# Fitting a nanobody to an acidic helix of a HicB-like antitoxin

The site on this HicB-like antitoxin domain protein is mostly helical, with glutamates lying beside alanine, leucine and valine. A binder must cover the nonpolar side chains while leaving the neighbouring carboxylates either water or polar partners.

Target sequence: MPRAFNVIIERDSEGYYVASVPELRGCHTQAKSLDTLMKRIREAIELCLEVEGETMPSQEFIGIQRVWVETASSHF

Starting nanobody: QVQLVETGGGLVQAGGSLRLSCAASGRTLSDYNIAWFRQAPGTEREFVALILWFGMTNYADSVKGRFVISRDNDKNMAYLQMNSLKSEDTAIYYCGAVKGGSSGPKREPSTYQYWGQGTQVTVSS

Computed backbone of the complex, before any changes:
Amino acid sequence: MPRAFNVIIERDSEGYYVASVPELRGCHTQAKSLDTLMKRIREAIELCLEVEGETMPSQEFIGIQRVWVETASSHF
Amino acid sequence: QVQLVETGGGLVQAGGSLRLSCAASGRTLSDYNIAWFRQAPGTEREFVALILWFGMTNYADSVKGRFVISRDNDKNMAYLQMNSLKSEDTAIYYCGAVKGGSSGPKREPSTYQYWGQGTQVTVSS
């Protein structure tokens, strides 16, 4: 059966799209376009799974939440 | 139509180093995943190392830390730097290529579409 992975996509200060996969250590890549990024991260995920031989996690995906916090150095 | 030719094999003493090259013609390798496999007599082809078309690398546990795969897309070449060689590294080494973006297990020889003829590496004690 196909298996889903969460991919976090961010844009860096130079305009690159950066993808990472929290469930897989070291699984990340970047690209100048989202189309290329998705091709690259899919191949990266497949390779990571091949190496890990990972068993299917039993956990249900519920969501991702961004949380705002105060920082100690907010003088500027 | 991609033609691959391995070079750089030979006889080396244990603890020594060799650098294998994989030269491509017919098409540029820049869009291809490249892997090295090896085969000793009486065994199946064994995965050694790979480099994906976007630069991600992966190594067999038996060579991790000793071998380094690389590519030079401008020269249409891939390389395998082999350090700290052991007698168990003795084998025929093959480079393989498959179009990037395709699905399939990258550490399996059946995934690769193009192959070189192989180059012999012999490690003496």
């Amino acid at each position: 059966m196909p298996r889903a992975f969460n991919v976090i996509i961010e844009r860096d200060s130079e305009g690159y799209y950066v993808a990472s996969v929290p469930e897989l250590r070291g699984c990340h890549t970047q690209a100048k376009s989202l189309d290329t990024l998705m091709k690259r991260i899919r191949e990266a995920i497949e390779l990571c799974l091949e190496v890990e031989g990972e068993t299917m996690p039993s956990q249900e995906f519920i969501g991702i939440q961004r949380v705002w916090v105060e920082t100690a150095s907010s003088h500027f | 139509q991609v033609q691959l030719v391995e070079t750089g094999g030979g006889l080396v003493q244990a603890g020594g180093s060799l650098r294998l090259s994989c030269a491509a013609s017919g098409r540029t390798l820049s869009d291809y995943n490249i892997a090295w496999f090896r085969q000793a007599p009486g065994t199946e082809r064994e995965f050694v190392a790979l480099i994906l078309w976007f630069g991600m690398t992966n190594y067999a546990d038996s060579v991790k830390g000793r071998f380094v795969i690389s590519r030079d897309n401008d020269k249409n070449m891939a390389y395998l730097q082999m350090n700290s060689l052991k007698s168990e590294d003795t084998a025929i080494y093959y480079c393989g290529a498959v179009k990037g973006g395709s699905s399939g297990p990258k550490r399996e020889p059946s995934t690769y579409q193009y192959w070189g003829q192989g180059t012999q590496v012999t490690v003496s004690s």

Every verdict on binding here, like every structure, comes from computation rather than measurement. Positions are numbered sequentially along each chain, not by an antibody scheme. Each candidate carries mutations in the nanobody and is compared with the template, the best design so far.

Initially, the binder's CDR2 loop sets L50, L52, M56 and N58 against target L47, and W53 and F54 against target R40. Binder N33 and W53 hydrogen-bond to target E43, while CDR3 runs along target R42, E43, E46, E50 and V51.

## R107V

The mutation R to V at position 107 ranks far worse than the template. This CDR3 arginine lies against target E50 and V51, with a backbone hydrogen bond to E50. With valine, no reliable binding mode emerges, suggesting that the long, cationic side chain helps seat this version of the loop.

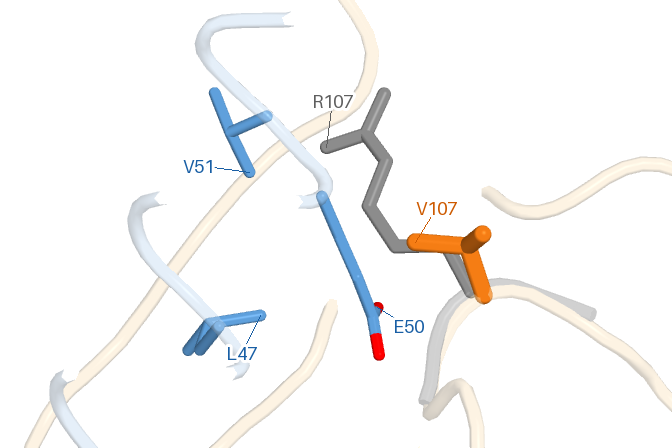
R107V beside target L47, E50 and V51, with the old side chain gray, the new one orange and target residues blue. These views use one predicted model apiece and draw its polar contacts as dashes; only those that persist from model to model count as bonds in the text.

## N33H, S102I, P105K and P109A

Combining N to H at position 33, S to I at 102, P to K at 105 and P to A at 109 is predicted to be severely damaging. Binder N33, in CDR1, hydrogen-bonds to target E43, while the other three make little or no contact. The candidate cannot be placed confidently, perhaps because losing two prolines loosens CDR3.

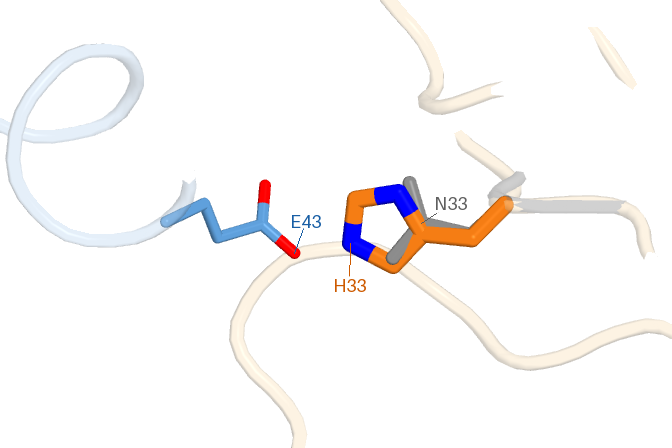
N33H near target E43, with the variant laid onto the template's pose.

## L52I

With L to I at position 52, the candidate scores far below the template. Leucine rests against target L47, whereas its isomer leaves the complex uncertain. Shape is the likely cause, since isoleucine is similarly nonpolar but branches closer to the backbone.

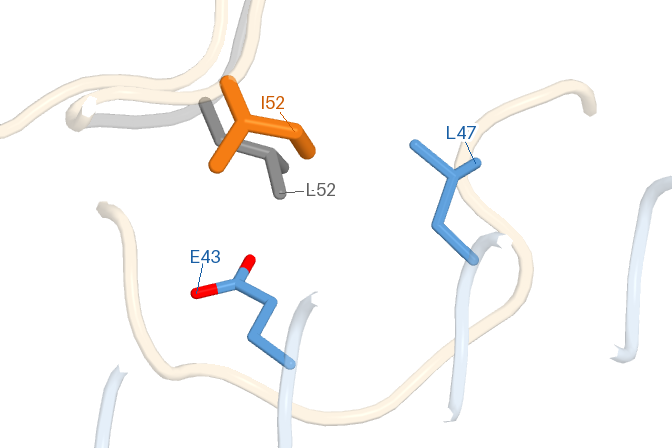
L52I with target E43 and L47.

## K106F

Changing K to F at position 106 is predicted to be tolerated, without gain, so lysine stays. Salt bridges to target E43 and E46 disappear, but the ring touches E43 and L47, and the backbone bond to E50 survives. Target E46 also trades a hydrogen bond with binder S103 for one with the G104 backbone. Nonpolar contact may offset the lost charge pairing.

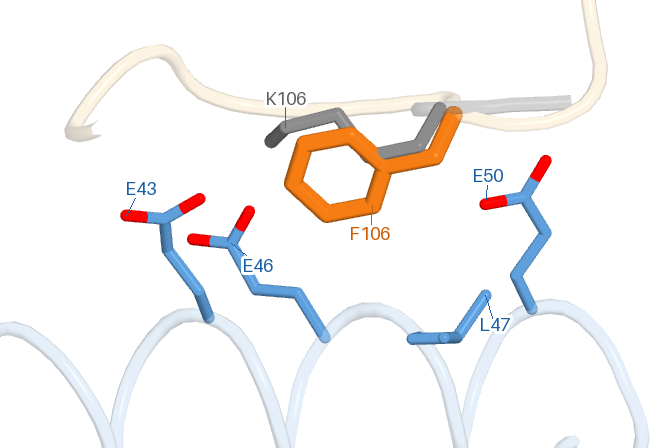
K106F among target E43, E46, L47 and E50.

## L50S

The candidate with L to S at position 50 ranks far worse. Leucine helps cover target L47, and serine yields no dependable pose. A small hydroxyl side chain is probably a poor partner for that hydrocarbon surface.

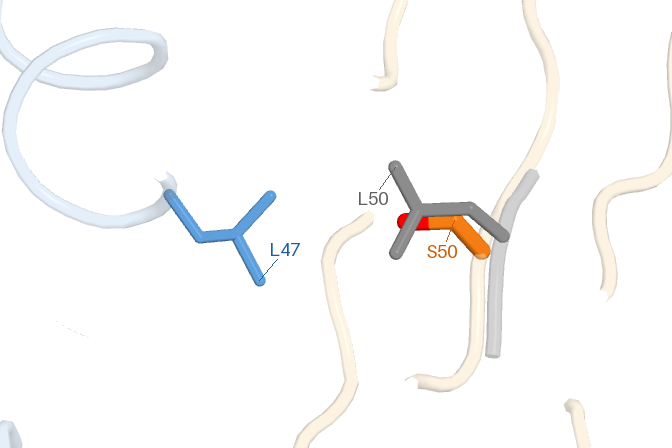
L50S next to target L47.

## S103I

Mutating S to I at position 103 scores about level with the template, which is retained. Serine's hydrogen bonds to target R42 and E46 vanish, and isoleucine finds no lasting contact. Those bonds apparently contribute little, perhaps because water can replace them.

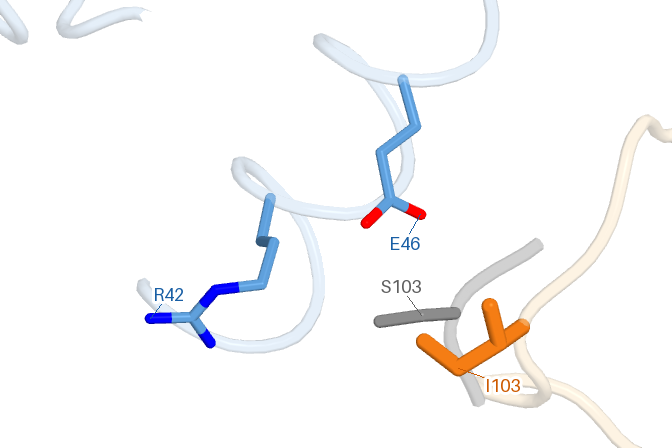
S103I with target R42 and E46.

## W53Y, G100A and R107V

Together, W to Y at position 53, G to A at 100 and R to V at 107 score far below the template. Binder W53 meets target R40 and hydrogen-bonds to E43, which binder G100 only grazes. The new contacts are uncertain. Because the valine alone is damaging on this template, the result says little about its companions.

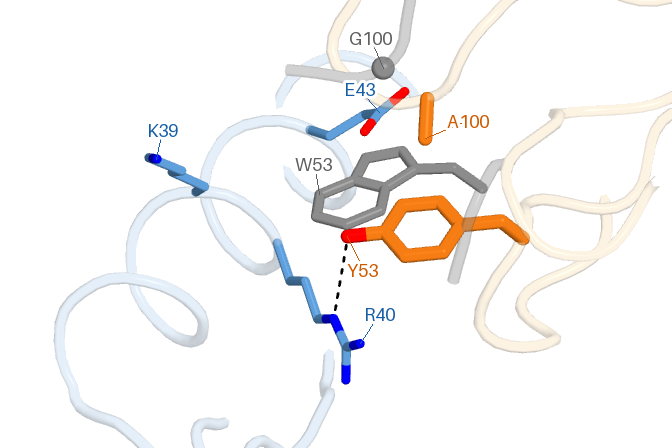
W53Y and G100A near target K39, R40 and E43.

## F54Y, G101S and S103A

The set of F to Y at position 54, G to S at 101 and S to A at 103 ranks far worse. Binder F54 nestles among target T29, R40, E43 and A44, and binder G101 makes backbone bonds to target R42 and E43. No convincing complex replaces this arrangement. Tyrosine's hydroxyl may fit poorly, though its effect is not isolated.

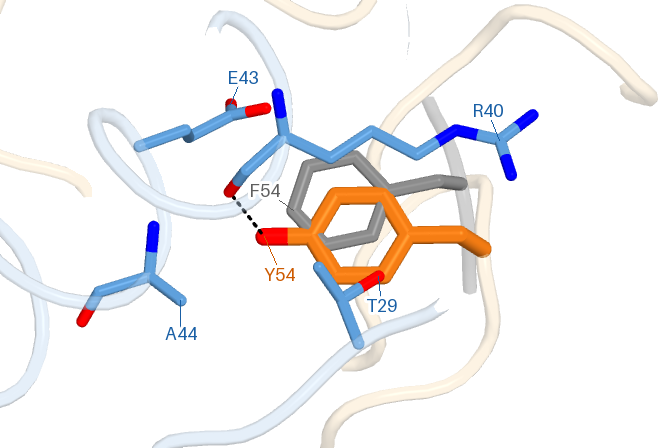
F54Y among target T29, R40, E43 and A44.

## F54Y, S103V and K106L

Joining F to Y at position 54 with S to V at 103 and K to L at 106 is predicted to be very damaging. The mutations alter the ring beside target T29 and remove partners of target E46, leaving the pose unresolved. Positions 103 and 106 each tolerate another nonpolar residue, so suspicion falls, without proof, on tyrosine.

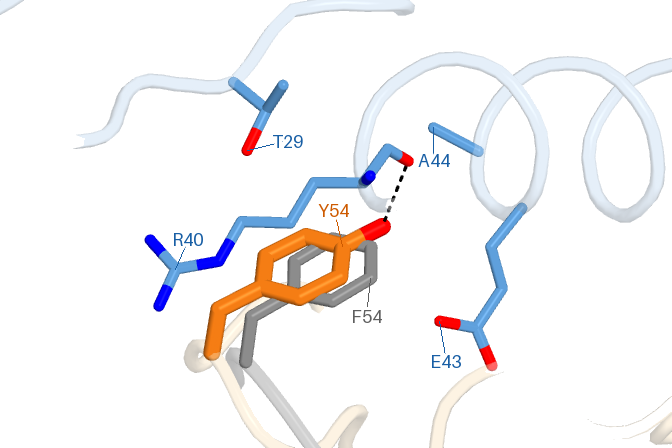
F54Y facing target T29, R40, E43 and A44.

## N58H, G101A, S103D and R107H

A candidate carrying N to H at position 58, G to A at 101, S to D at 103 and R to H at 107 scores below the template. Position 58 shifts from target L47 to V51, and binder A101 keeps the backbone bond to target E43 but not R42. Binder H107 hydrogen-bonds to target E50 but loses V51. The new aspartate sits close to target E46, where repulsion plausibly adds to the cost.

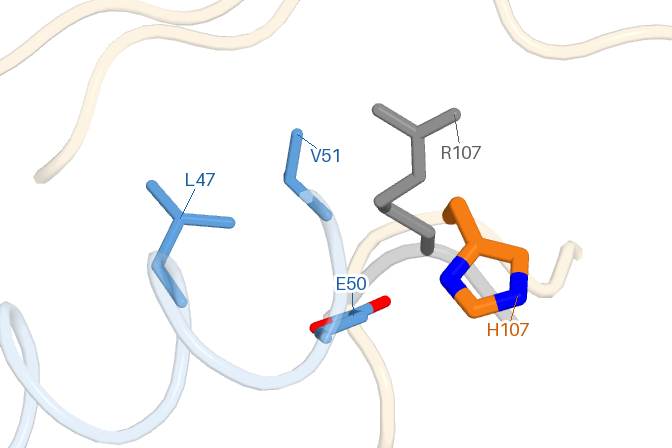
R107H beside target L47, E50 and V51.

## L50P, G101T, K106R and R107P

Introducing L to P at position 50, G to T at 101, K to R at 106 and R to P at 107 ranks far worse. The original residues contact the target helix from R42 to V51, and their replacements give no trustworthy model. Proline restricts the backbone and lacks an amide hydrogen, so it could disturb either the cover over target L47 or the backbone bond to E50.

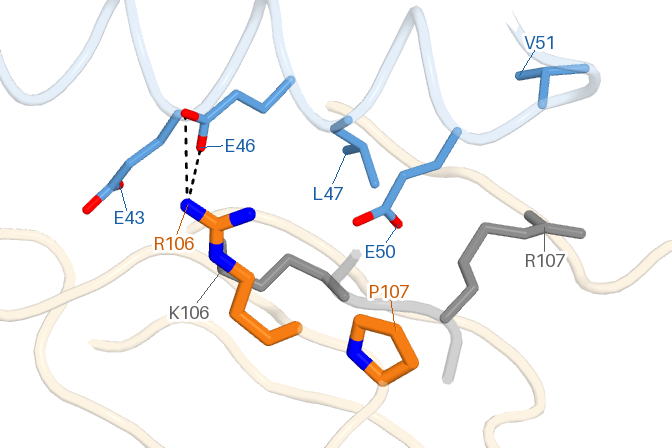
K106R and R107P with target E43, E46, L47, E50 and V51.

## L52R, N58V, G101N and S103K

The mutations L to R at position 52, N to V at 58, G to N at 101 and S to K at 103 are jointly predicted to be highly damaging. Binder L52 and N58 flank target L47 in the template, but the candidate has no clear placement. Bringing arginine's charge against that leucine is one plausible cause, even on an acidic helix.

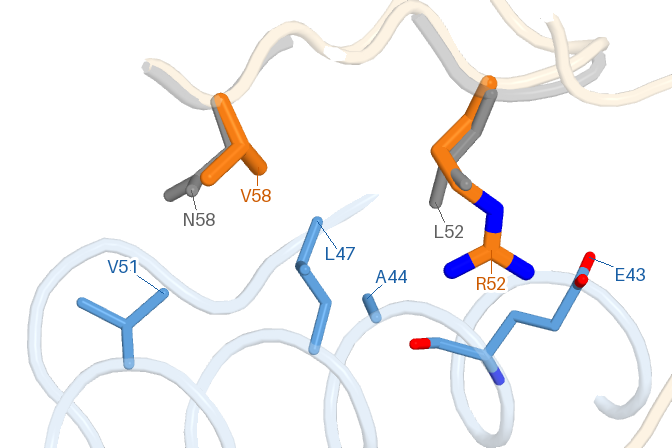
L52R and N58V, laid onto the template's pose, near target E43, A44, L47 and V51.

## N33H, N58H, P105K and R107I

With N to H at positions 33 and 58, P to K at 105 and R to I at 107, the candidate ranks worse. Binder H33 still hydrogen-bonds to target E43, H58 moves to target V51, and K105 leans on target E50. Binder I107 keeps only its backbone bond, while K106 loses its salt bridge to target E43 and S103 its bond to target E46. The losses seem to outweigh the gains.

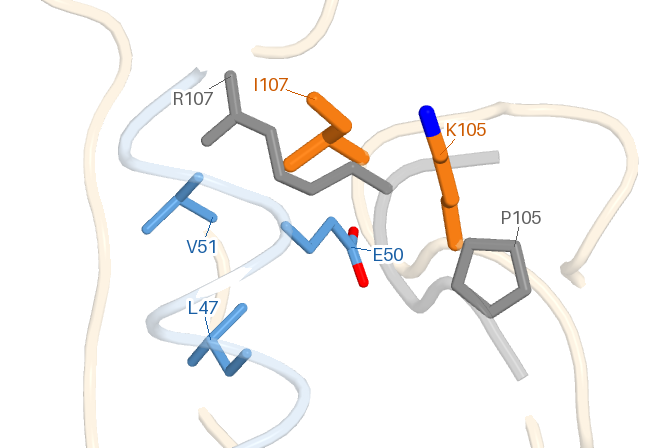
R107I and P105K beside target L47, E50 and V51.

## L50V, M56F and K106R

The combination of L to V at position 50, M to F at 56 and K to R at 106 scores above the template and replaces it. Valine still touches target L47, and arginine preserves the salt bridges to target E43 and E46, although binder S103 loses its bond to the latter. Phenylalanine keeps methionine's contacts with target A44 and L47 and adds C27 and C48. This broader nonpolar cover may explain the gain, but no candidate tests it alone.

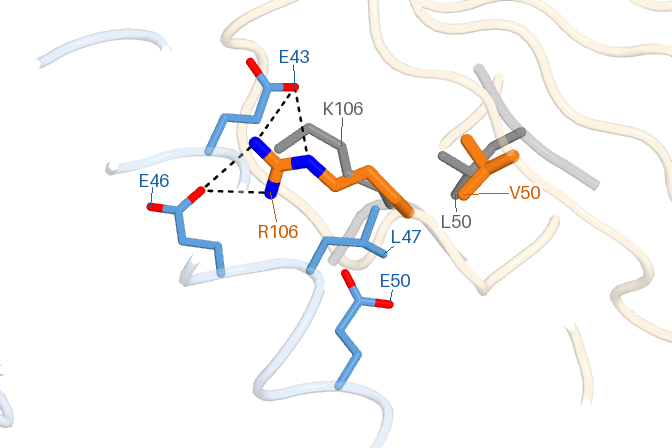
K106R and L50V with target E43, E46, L47 and E50.

## L52V, G104D, P105I and R107V

On the new template, L to V at position 52, G to D at 104, P to I at 105 and R to V at 107 together rank far worse. Binder L52 and R107 both contact target L47, while G104 and P105 brush target E50. The candidate finds no settled pose. Branching near the backbone at 52, or a carboxylate near target E50, could contribute.

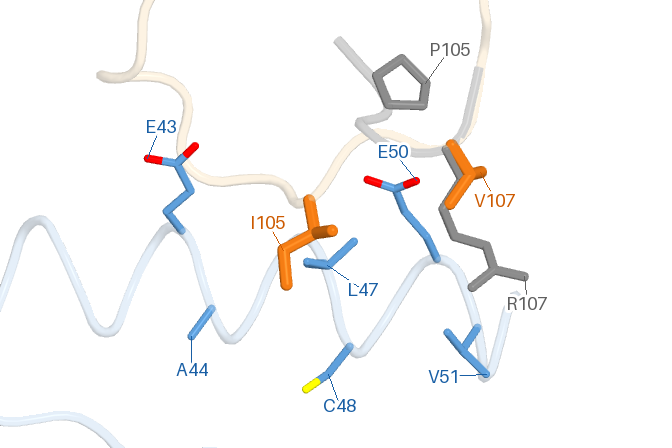
R107V and P105I, laid onto the template's pose, near target L47, E50 and V51.

## W53Y, G101N, S102P and E108L

Changing W to Y at position 53, G to N at 101, S to P at 102 and E to L at 108 is predicted to be advantageous, and all four enter the template. Asparagine keeps the backbone bond to target E43 and adds close contact and hydrogen bonds with E43 and K39, the latter through its backbone. Tyrosine gives up tryptophan's bond to target E43 and only skims the surface. Proline hardly reaches the target, and leucine makes no persistent contact. The asparagine network is a plausible, unisolated source of the gain.

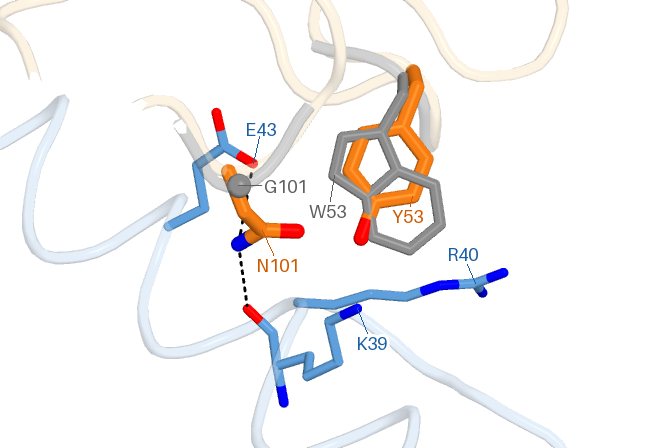
G101N and W53Y near target K39, R40 and E43.

## N33G

Mutating N to G at position 33 scores far below the template. The amide that hydrogen-bonds to target E43 is gone, and the binding mode becomes doubtful. Either that bond or the side chain's support of nearby loops may matter.

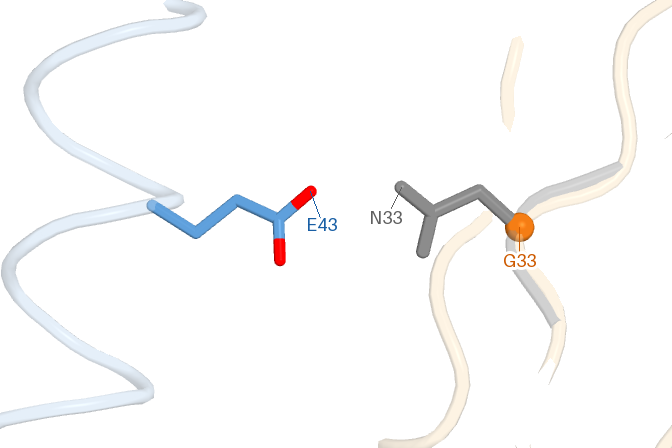
N33G near target E43, with the variant laid onto the template's pose.

## R107V

Made on the current template, R to V at position 107 ranks better and is carried forward. Valine stays against target E50 and V51, giving up L47 and the backbone bond. Binder framework residue F47 now reaches target V51, and binder Y53 contacts and hydrogen-bonds to target E43. Meanwhile, binder N33 loses its bond to target E43, and binder N101 loses its backbone-mediated bonds with target K39 and E43. The same mutation is severely damaging in the starting design, so the intervening mutations apparently let the interface settle differently.

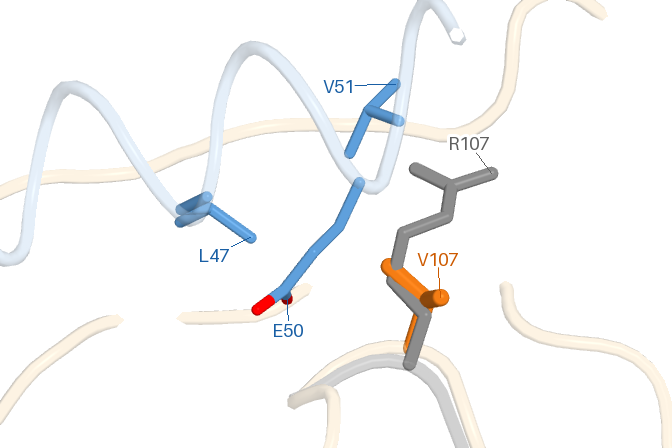
R107V beside target L47, E50 and V51.

## What the target asks of a binder

This last candidate is the best overall, ranking far better than the start, with a confidently predicted interface. It carries V50, Y53, F56, N101, P102, R106, V107 and L108.

Final sequence: QVQLVETGGGLVQAGGSLRLSCAASGRTLSDYNIAWFRQAPGTEREFVAVILYFGFTNYADSVKGRFVISRDNDKNMAYLQMNSLKSEDTAIYYCGAVKGNPSGPRVLPSTYQYWGQGTQVTVSS

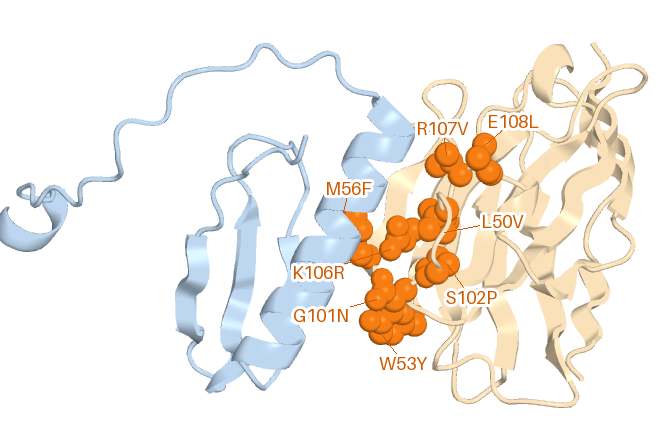
The whole final complex, with the target pale blue, the binder pale orange and side chains that differ from the start as orange spheres.

The predictions favor a closely fitted nonpolar cover for target L47: leucine or valine at binder position 50, leucine at 52, and phenylalanine at 56 extending to target C27 and C48. Binder F54 sits against target T29 and R40, while binder F47, N58 and V107 surround target V51.

Along the acidic edge, the favored design offers Y53 and N101 to target E43 and pairs binder R106 with target E43, E46 and E50, though these residues arrive in groups and their separate worth is uncertain. On the starting template, position 106 also tolerates phenylalanine, and 103 isoleucine.

The predictions argue against serine at binder position 50, isoleucine at 52 and glycine at 33. More tentatively, they disfavor tyrosine at 54, proline at 50 or 107, and acidic residues near target E46 and E50. Position 107 depends on its surroundings, with arginine favored at the start and valine only after CDR2 and CDR3 have changed.